A tryptophan near the C terminus of the target, a cysteine synthase from Pseudomonadota, marked a site where hydrophobic side chains lay among loops with exposed backbone. An 84-residue minibinder was edited against this surface. Nothing was measured: all structures and outcomes here were computed predictions.

Target sequence: MKFTELLNVTENILVKMEMNNISGSHKYRAANYIIETGINNNLIHKDTTIIEKTGGNFGFGLLAACLKRNISVELAIGLNFSQEKKDKLQKLGARLIGQEMLEAGKTPKEVVEWHLNHQQKLGKNYFYTDQFNNSGSYLSHLETGNEISIQLKQDYPQVKELIFVGCAGTGASFTGVSEALIKNGYKLKTVLVEPSGCDSKNNVFTPHNLEGMSVGVCPPFLKWNQIDMIYHVADHEINEVKKEIFSSHGVLVGNTSAACYKAASSFQDQCNPSRKILTFFYDSGIWYK

Starting binder: MKFKEKYNYEKDFKEAKEYVKSYGKVKNVEKIAEVVLEASYPLADKRKKKGLSPFSNLQPLIFIGDEEKIIELAKEIKEKAKKN

Modelled complex:
């Protein structure tokens, strides 16, 4: 597998370009890992249907992993979710399921559960990826962390310490990448980025536009004793940061990527030749207008 | 702009075509490859200095094969690059 770029975007900030994965986000890693391991463990076959409750980056990642293997994908997506994204998922070959159940007030989770409980009646052989609970989400990002360690040793051998700035939806990337870096000998100061008004540890969530972080559930893969600092970013700070990244680097990033860059920028005065900031451009800006 | 004279267009266009058809979703490969490349060139010096692929700004749409949206976004990218 080809590595995503690790780029020195300022003197002190290194960025992992996860937006350059197929489907445009880091979610391809978890999706592809879960599908590959499901195949290798004989849980996914030619006639298996992948089922999931997502219309976001993980859904596009699943389609990218499954299309090259001719594996069917069915998605339960809430009524209020972006029609543009639903249309694009269907164009990629996803079947949107449970429309009548959703109109009757059932949740996407309840749609998935119903289908799993009625596989024989439906003539289906389902595999539920369940990104929030599947350990493959976390394990895929141990690989990301090992990949970053290889790039650091090759291209930035002077770097020994990292200020690690990331966000969490499931927590799989934050925990998996940071643990792999520690195992590879890096000393980390870990910074979790959250939207202003959110406190995921205590299940406090307010509306925000930082899609992919602080998603209304305490991140199941986060290990709170491994987080040294929480940094809050407000929605109104994002557009200027995105403009700065575009004018300086020619890159269109998503809102969560811009939030992490804003947070990373605040730590530059704590850096030296052996201590740098590592953050992530998680997804492309093409979805945000 | 005359970016074709500044860069090795024939090499870049060949690479763009391979990239655009790599997902099997884009039907009009040559047209979309040209559109992708023209959107990339205004940013190419900044991106090359950083070691970036010229195609990262449009990559998800190429995966989807949404040719109309690729053309629309490429136009927006070119306009943004002029303002900077």
């Amino acid at each position: 597998m080809k590595f995503t770029e690790l780029l020195n975007v300022t003197e002190n900030i290194l960025v992992k370009m996860e937006m350059n994965n197929i489907s445009g986000s880091h979610k391809y890693r978890a999706a592809n890992y879960i599908i590959e391991t499901g195949i290798n463990n004989n849980l996914i076959h030619k006639d298996t249907t992948i089922i999931e409750k997502t219309g976001g980056n993980f859904g596009f990642g699943l389609l990218a992993a499954c299309l090259k293997r001719n594996i069917s994908v069915e998605l339960a997506i809430g009524l209020n979710f972006s029609q543009e994204k639903k249309d694009k998922l269907q164009k990629l070959g996803a079947r949107l399921i449970g429309q009548e159940m959703l109109e009757a007030g059932k949740t996407p989770k309840e749609v998935v559960e119903w289908h799993l409980n009625h596989q024989q009646k439906l003539g289906k052989n389902y595999f539920y990826t369940d990104q929030f609970n599947n350990s493959g989400s976390y394990l895929s990002h141990l690989e990301t962390g090992n990949e970053i360690s290889i790039q650091l040793k090759q291209d930035y051998p002077q770097v020994k310490e990292l200020i690690f700035v990331g966000c969490a939806g499931t927590g799989a990337s934050f925990t998996g990448v940071s643990e792999a870096l520690i195992k590879n000998g890096y000393k980390l100061k870990t910074v979790l980025v959250e939207p202003s008004g959110c406190d995921s540890k205590n299940n406090v969530f307010t509306p925000h536009n930082l899609e992919g972080m602080s998603v209304g559930v305490c991140p199941p893969f986060l290990k709170w004793n491994q987080i040294d600092m929480i940094y809050h970013v407000a929605d109104h700070e994002i557009n200027e940061v995105k403009k700065e990244i575009f004018s300086s680097h020619g890159v269109l990033v998503g809102n969560t990527s811009a939030a992490c860059y804003k947070a990373a920028s605040s730590f530059q005065d704590q850096c030296n030749p052996s201590r740098k900031i590592l953050t992530f451009f998680y997804d492309s800006g093409i979805w945000y207008k | 702009m005359k970016f074709k004279e500044k860069y090795n267009y024939e090499k870049d266009f060949k690479e763009a075509k391979e990239y655009v058809k790599s997902y099997g979703k884009v039907k009009n490969v040559e047209k979309i490859a040209e559109v992708v490349l023209e959107a990339s060139y205004p940013l190419a010096d900044k991106r090359k200095k950083k070691g970036l692929s010229p195609f990262s700004n449009l990559q998800p749409l190429i995966f989807i094969g949404d040719e109309e949206k690729i053309i629309e976004l490429a136009k927006e990218i070119k306009e943004k690059a002029k303002k900077n």

The starting design was the first incumbent, the design each mutant had to beat. Its helix 4 laid P60, L61, F63 and I64 across a target patch including I22, L92, I286 and W287. Helix 3, the adjoining loops and helix 5 gathered around the target's stretch from F246 to L252.

The first mutant, Y23V with L43D and K80W, ranked worse. The new tryptophan lay along the target's F246 to G250, but valine lost the tyrosine's contact with target I22, and aspartate left target F246 and G250. The packing surrendered probably outweighed the packing gained.

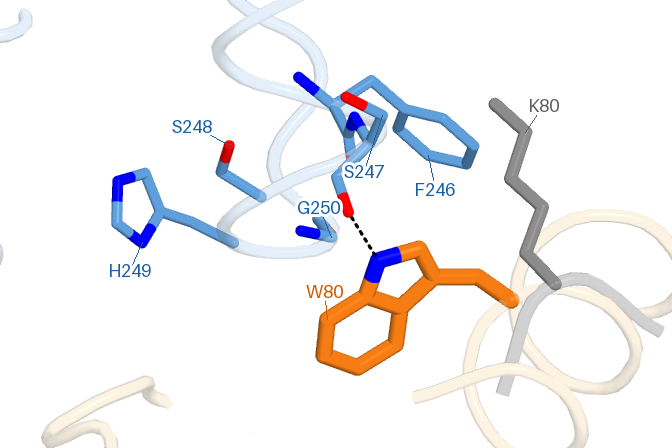
K80W beside target F246, S247, H249 and G250, with the old side chain gray, the new one orange and target residues blue. Each close-up shows one of several predicted models, with close polar atoms joined by dashes; the text counts only contacts that most of the models share.

L52W, S53L and L61D together ranked far worse. Binder L52 had rested on target L7 and M17, and L61 on target I286. Bulk at one and charge at the other may have spoiled these hydrophobic fits, but the mutant could not be placed reliably enough to tell.

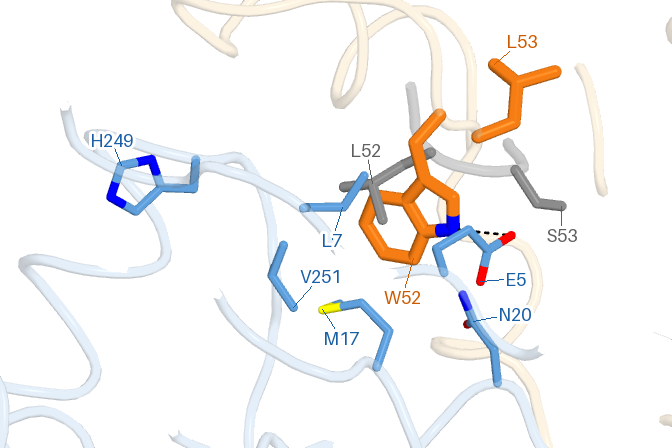
L52W and S53L near target E5, L7 and M17.

Combining K46R, K50Y and N84Q left the ranking about level. Arginine preserved the hydrogen bond to the backbone of target S247, and glutamine also bonded to that residue. Tyrosine traded a bond to target V9 for packing against H249, in what seemed an even exchange overall.

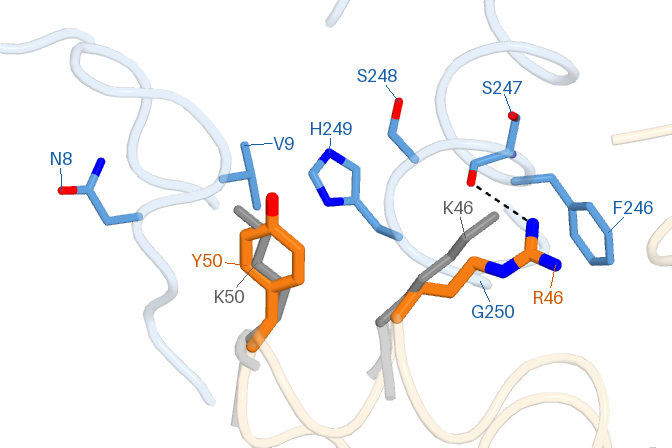
K46R and K50Y near target V9, S247 and H249.

K46I alone ranked better and became the incumbent. Isoleucine gave up the lysine's bond to target S247 and leaned on H249, suggesting that a compact nonpolar side chain suited that ring. Elsewhere, binder S56 gained a hydrogen bond to target N20 and I64 reached target F60, which may also have helped.

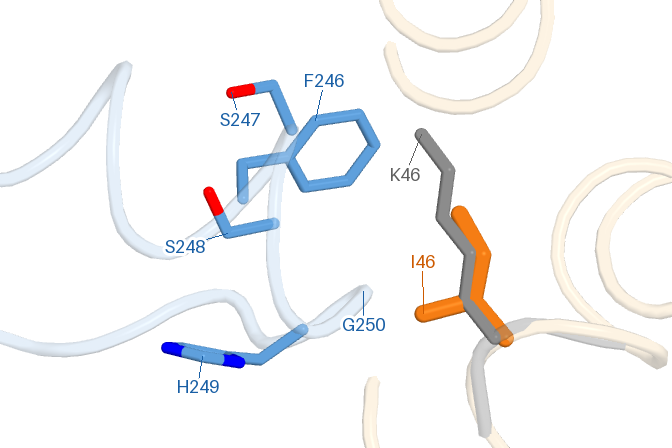
K46I beside target S247 and H249.

A mutant carrying F63P, I64E and K69Y ranked worse. In a shifted pose, proline met only target K68, abandoning the phenylalanine's hydrophobic patch, and glutamate lost the isoleucine's hold on target L92 and W287. Tyrosine reached those two residues, but apparently could not offset a helix breaker and a charge in helix 4.

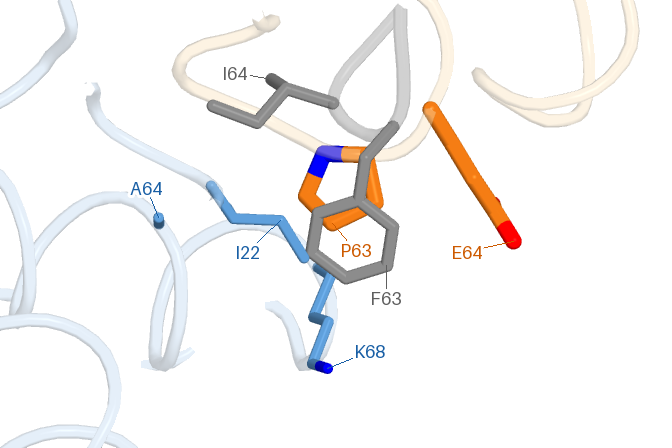
F63P and I64E with target I22, A64 and K68.

With L43W, Q59H and A81F, the design ranked far worse. Tryptophan lost the leucine's contacts with target F246 and G250, while histidine lost the glutamine's packing and backbone hydrogen bond at target I22. Binder F81 did reach target F246, seemingly too little compensation.

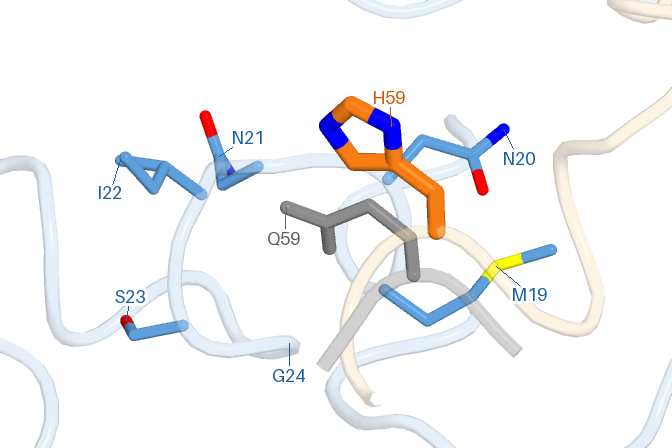
Q59H near target N20 and I22.

A44M, K50T and K69Y ranked better, and all were carried forward. Threonine dropped the bond to target V9 but still packed against and hydrogen-bonded to H249. In helix 5, tyrosine replaced a salt bridge to target E84 with packing on target K88 and a bond to the backbone of I286, plausibly using both ring and hydroxyl. Methionine made no lasting target contact, though no edit's share was isolated.

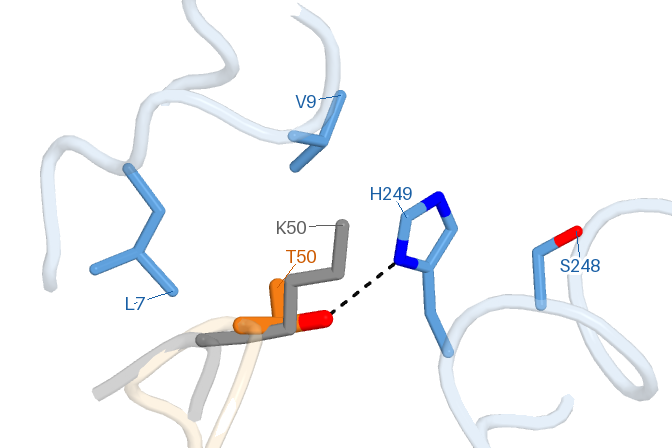
K50T near target V9 and H249.

The single edit F63M ranked worse. Methionine still met target I22, A64 and L92 and added S23, but lost L67, while binder N57 lost its bond to target S284. A flat, rigid ring probably filled this patch better than a flexible chain.

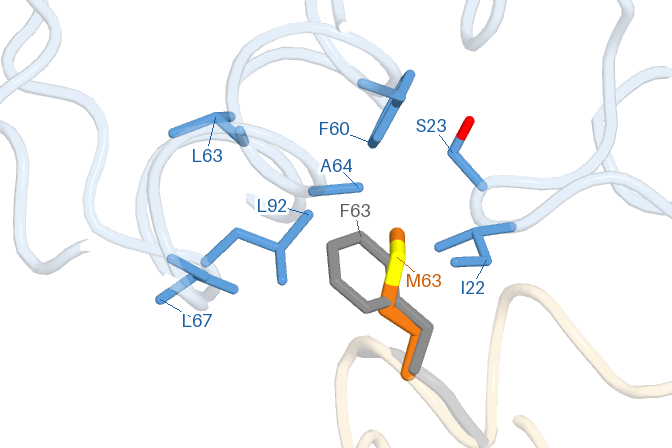
F63M among target I22, A64, L67 and L92.

L61E, F63Y and I77L ranked worse as a set. The pose moved, glutamate left target I286 and W287 for L92, and tyrosine retained only target L67. Added polarity on the hydrophobic face of helix 4 was the likely cost, despite closer packing of binder L77 on target L252.

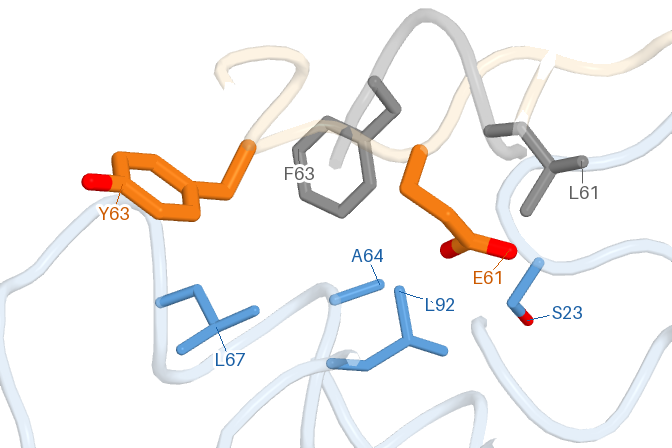
F63Y and L61E with target A64, L67 and L92.

The mutant with Q59F, I64W and A81L ranked far worse. Whereas binder I64 had sat on target L92 and W287, tryptophan lay against target I22, A64 and K68. The binder had shifted, taking P60 off target S23, G24 and I286, perhaps because the larger side chains did not fit. Binder F59 found no stable partner, although L81 met target F246 and L252.

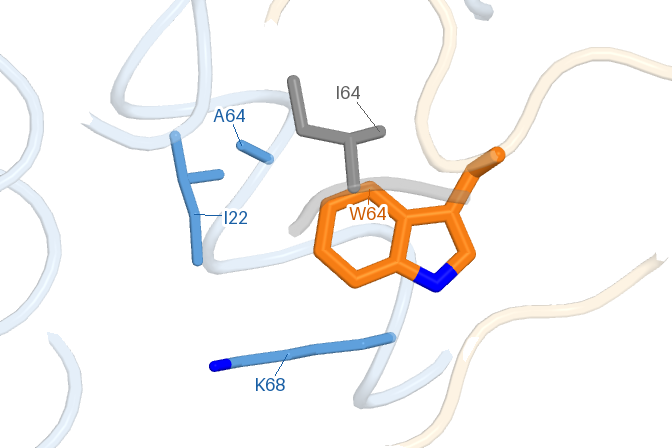
I64W with target I22, A64 and K68.

S40A, S56I and L58Y ranked better, giving a new incumbent. In the loop before helix 4, S56 had only grazed target V251, whereas isoleucine packed against both V251 and M19. Covering these nonpolar side chains was a plausible source of the gain. Binder positions 40 and 58 had no persistent target contact before or after, but could have acted through the fold.

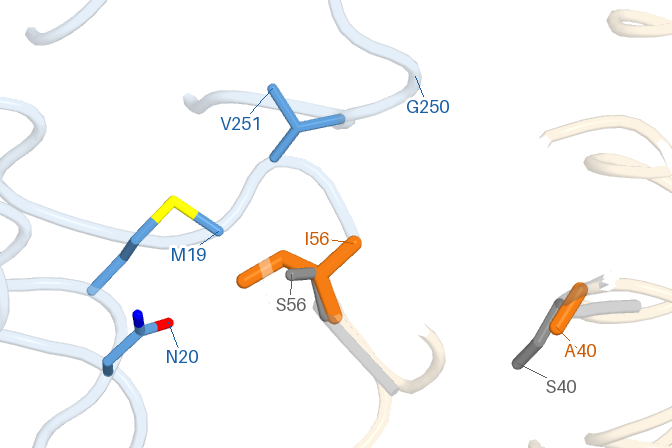
S56I and S40A, shown with target M19 and V251.

Introducing L43F, E76D and N84Q made the design rank worse. Phenylalanine added target H249, glutamine hydrogen-bonded to target S247, and aspartate gave up only a glancing contact. However, binder I46 and R47 stopped packing on target G250, and T50 lost its bond to target H249. The ring may have crowded helix 3.

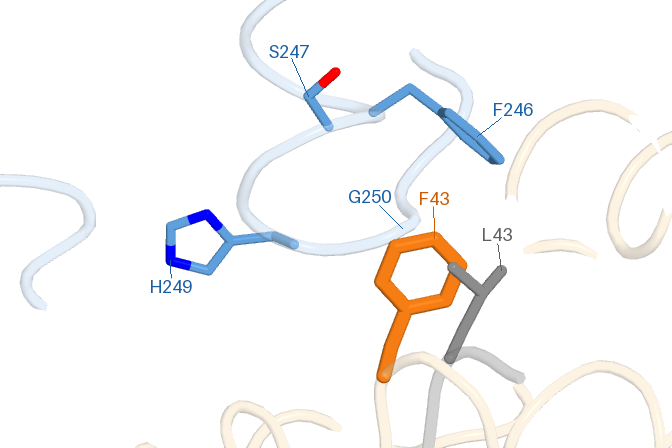
L43F beside target F246, H249 and G250.

E72N ranked about the same as the incumbent. The edit removed a salt bridge from helix 5 to target K289, but binder E76, a turn away, formed one instead and probably compensated.

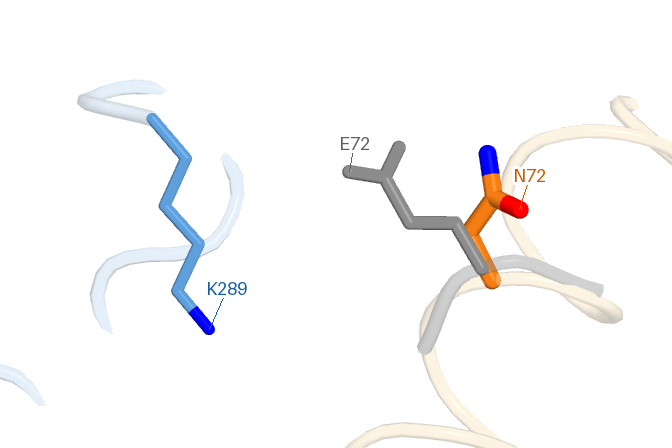
E72N near target K289.

Together, N57P, Q59W and F63A ranked far worse. Binder N57 had hydrogen-bonded to target S284 and the backbone of L252; proline, which has no donor, kept neither bond. Alanine merely brushed target L92, leaving the phenylalanine's patch partly to W59. Weakening both the loop and helix 4 likely explained the drop.

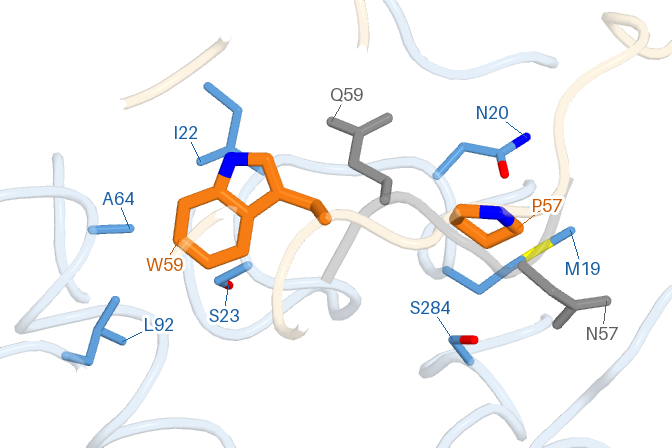
N57P and Q59W near target I22, S23, A64 and S284.

The combination of N57T, E76Q and K80E also ranked far worse. Threonine still bonded to target L252 and, through its own backbone, to S284, but lost I286. Glutamate kept target F246 while losing L252, and glutamine only skimmed target K289. These modest changes did not explain so large a fall.

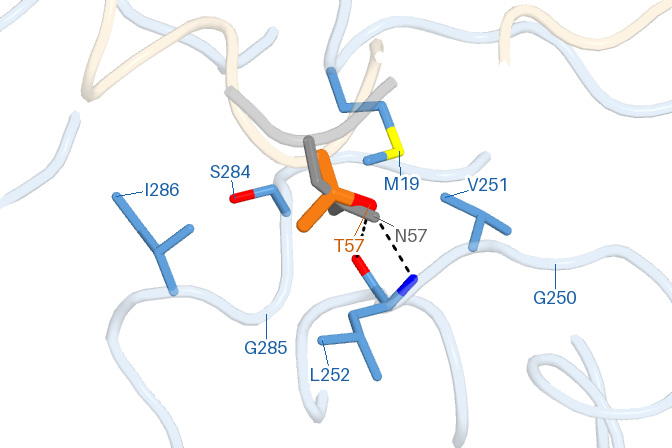
N57T among target L252, S284 and I286.

R47N, I56V and E72L produced a mutant that ranked worse. Asparagine bonded to the backbone of target H249 and G250 but lacked the arginine's packing on G250. Valine lost target M19, and leucine could not keep the salt bridge to target K289. Any of these losses might have contributed.

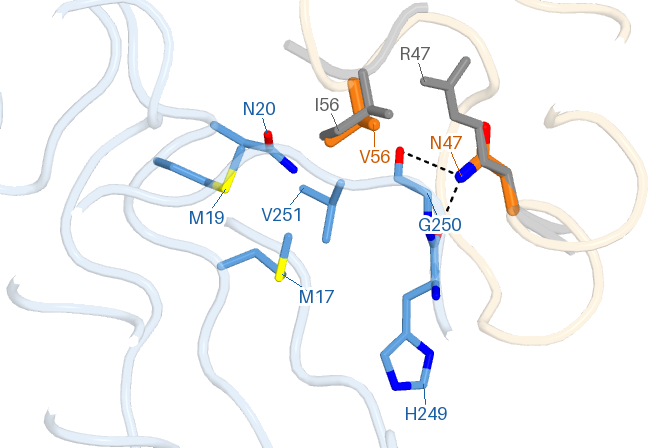
I56V and R47N near target M19, H249, G250 and V251.

On its own, I56V left the rank essentially unchanged. Valine held target V251 without reaching M19, so the latter contact appeared dispensable. The preceding decline therefore more likely involved R47N or E72L.

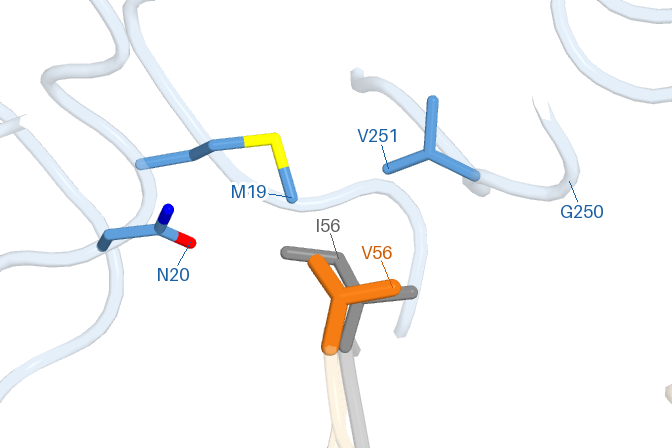
I56V beside target M19 and V251.

The best design overall carried S40A, A44M, K46I, K50T, S56I, L58Y and K69Y. It ranked far better than the start, and its interface was predicted with confidence.

Final binder: MKFKEKYNYEKDFKEAKEYVKSYGKVKNVEKIAEVVLEAAYPLMDIRKKTGLSPFINYQPLIFIGDEEYIIELAKEIKEKAKKN

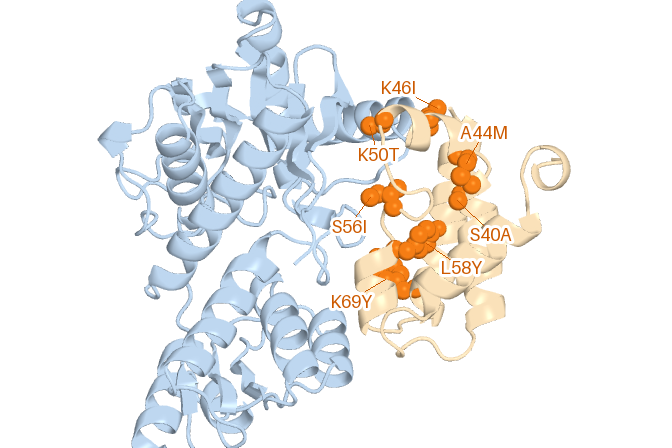
The final complex, with the target pale blue, the binder pale orange and side chains that differ from the start as orange spheres.

The predictions favored a hydrophobic face on binder helix 4: P60, L61 and I64 over the target's I286, W287 and L92, and phenylalanine at 63 against target I22, A64, L67 and L92. In the preceding loop, they favored leucine at 52, isoleucine or valine at 56 against target V251, and asparagine at 57 bonding to target L252 and S284. Around target H249 and G250, the preferred binder set was L43, I46, R47 and T50, with the nonpolar residue at 46 the only gain shown in isolation. Tyrosine at 69 suited target K88 and the I286 backbone, while the acid at 72 could give way to asparagine when another lay nearby. Mutants that put charge or proline on the packing face of helix 4, replaced N57, or brought large aromatic rings to positions 43, 52, 59 or 64 were all disfavored, although those edits were only tested alongside others.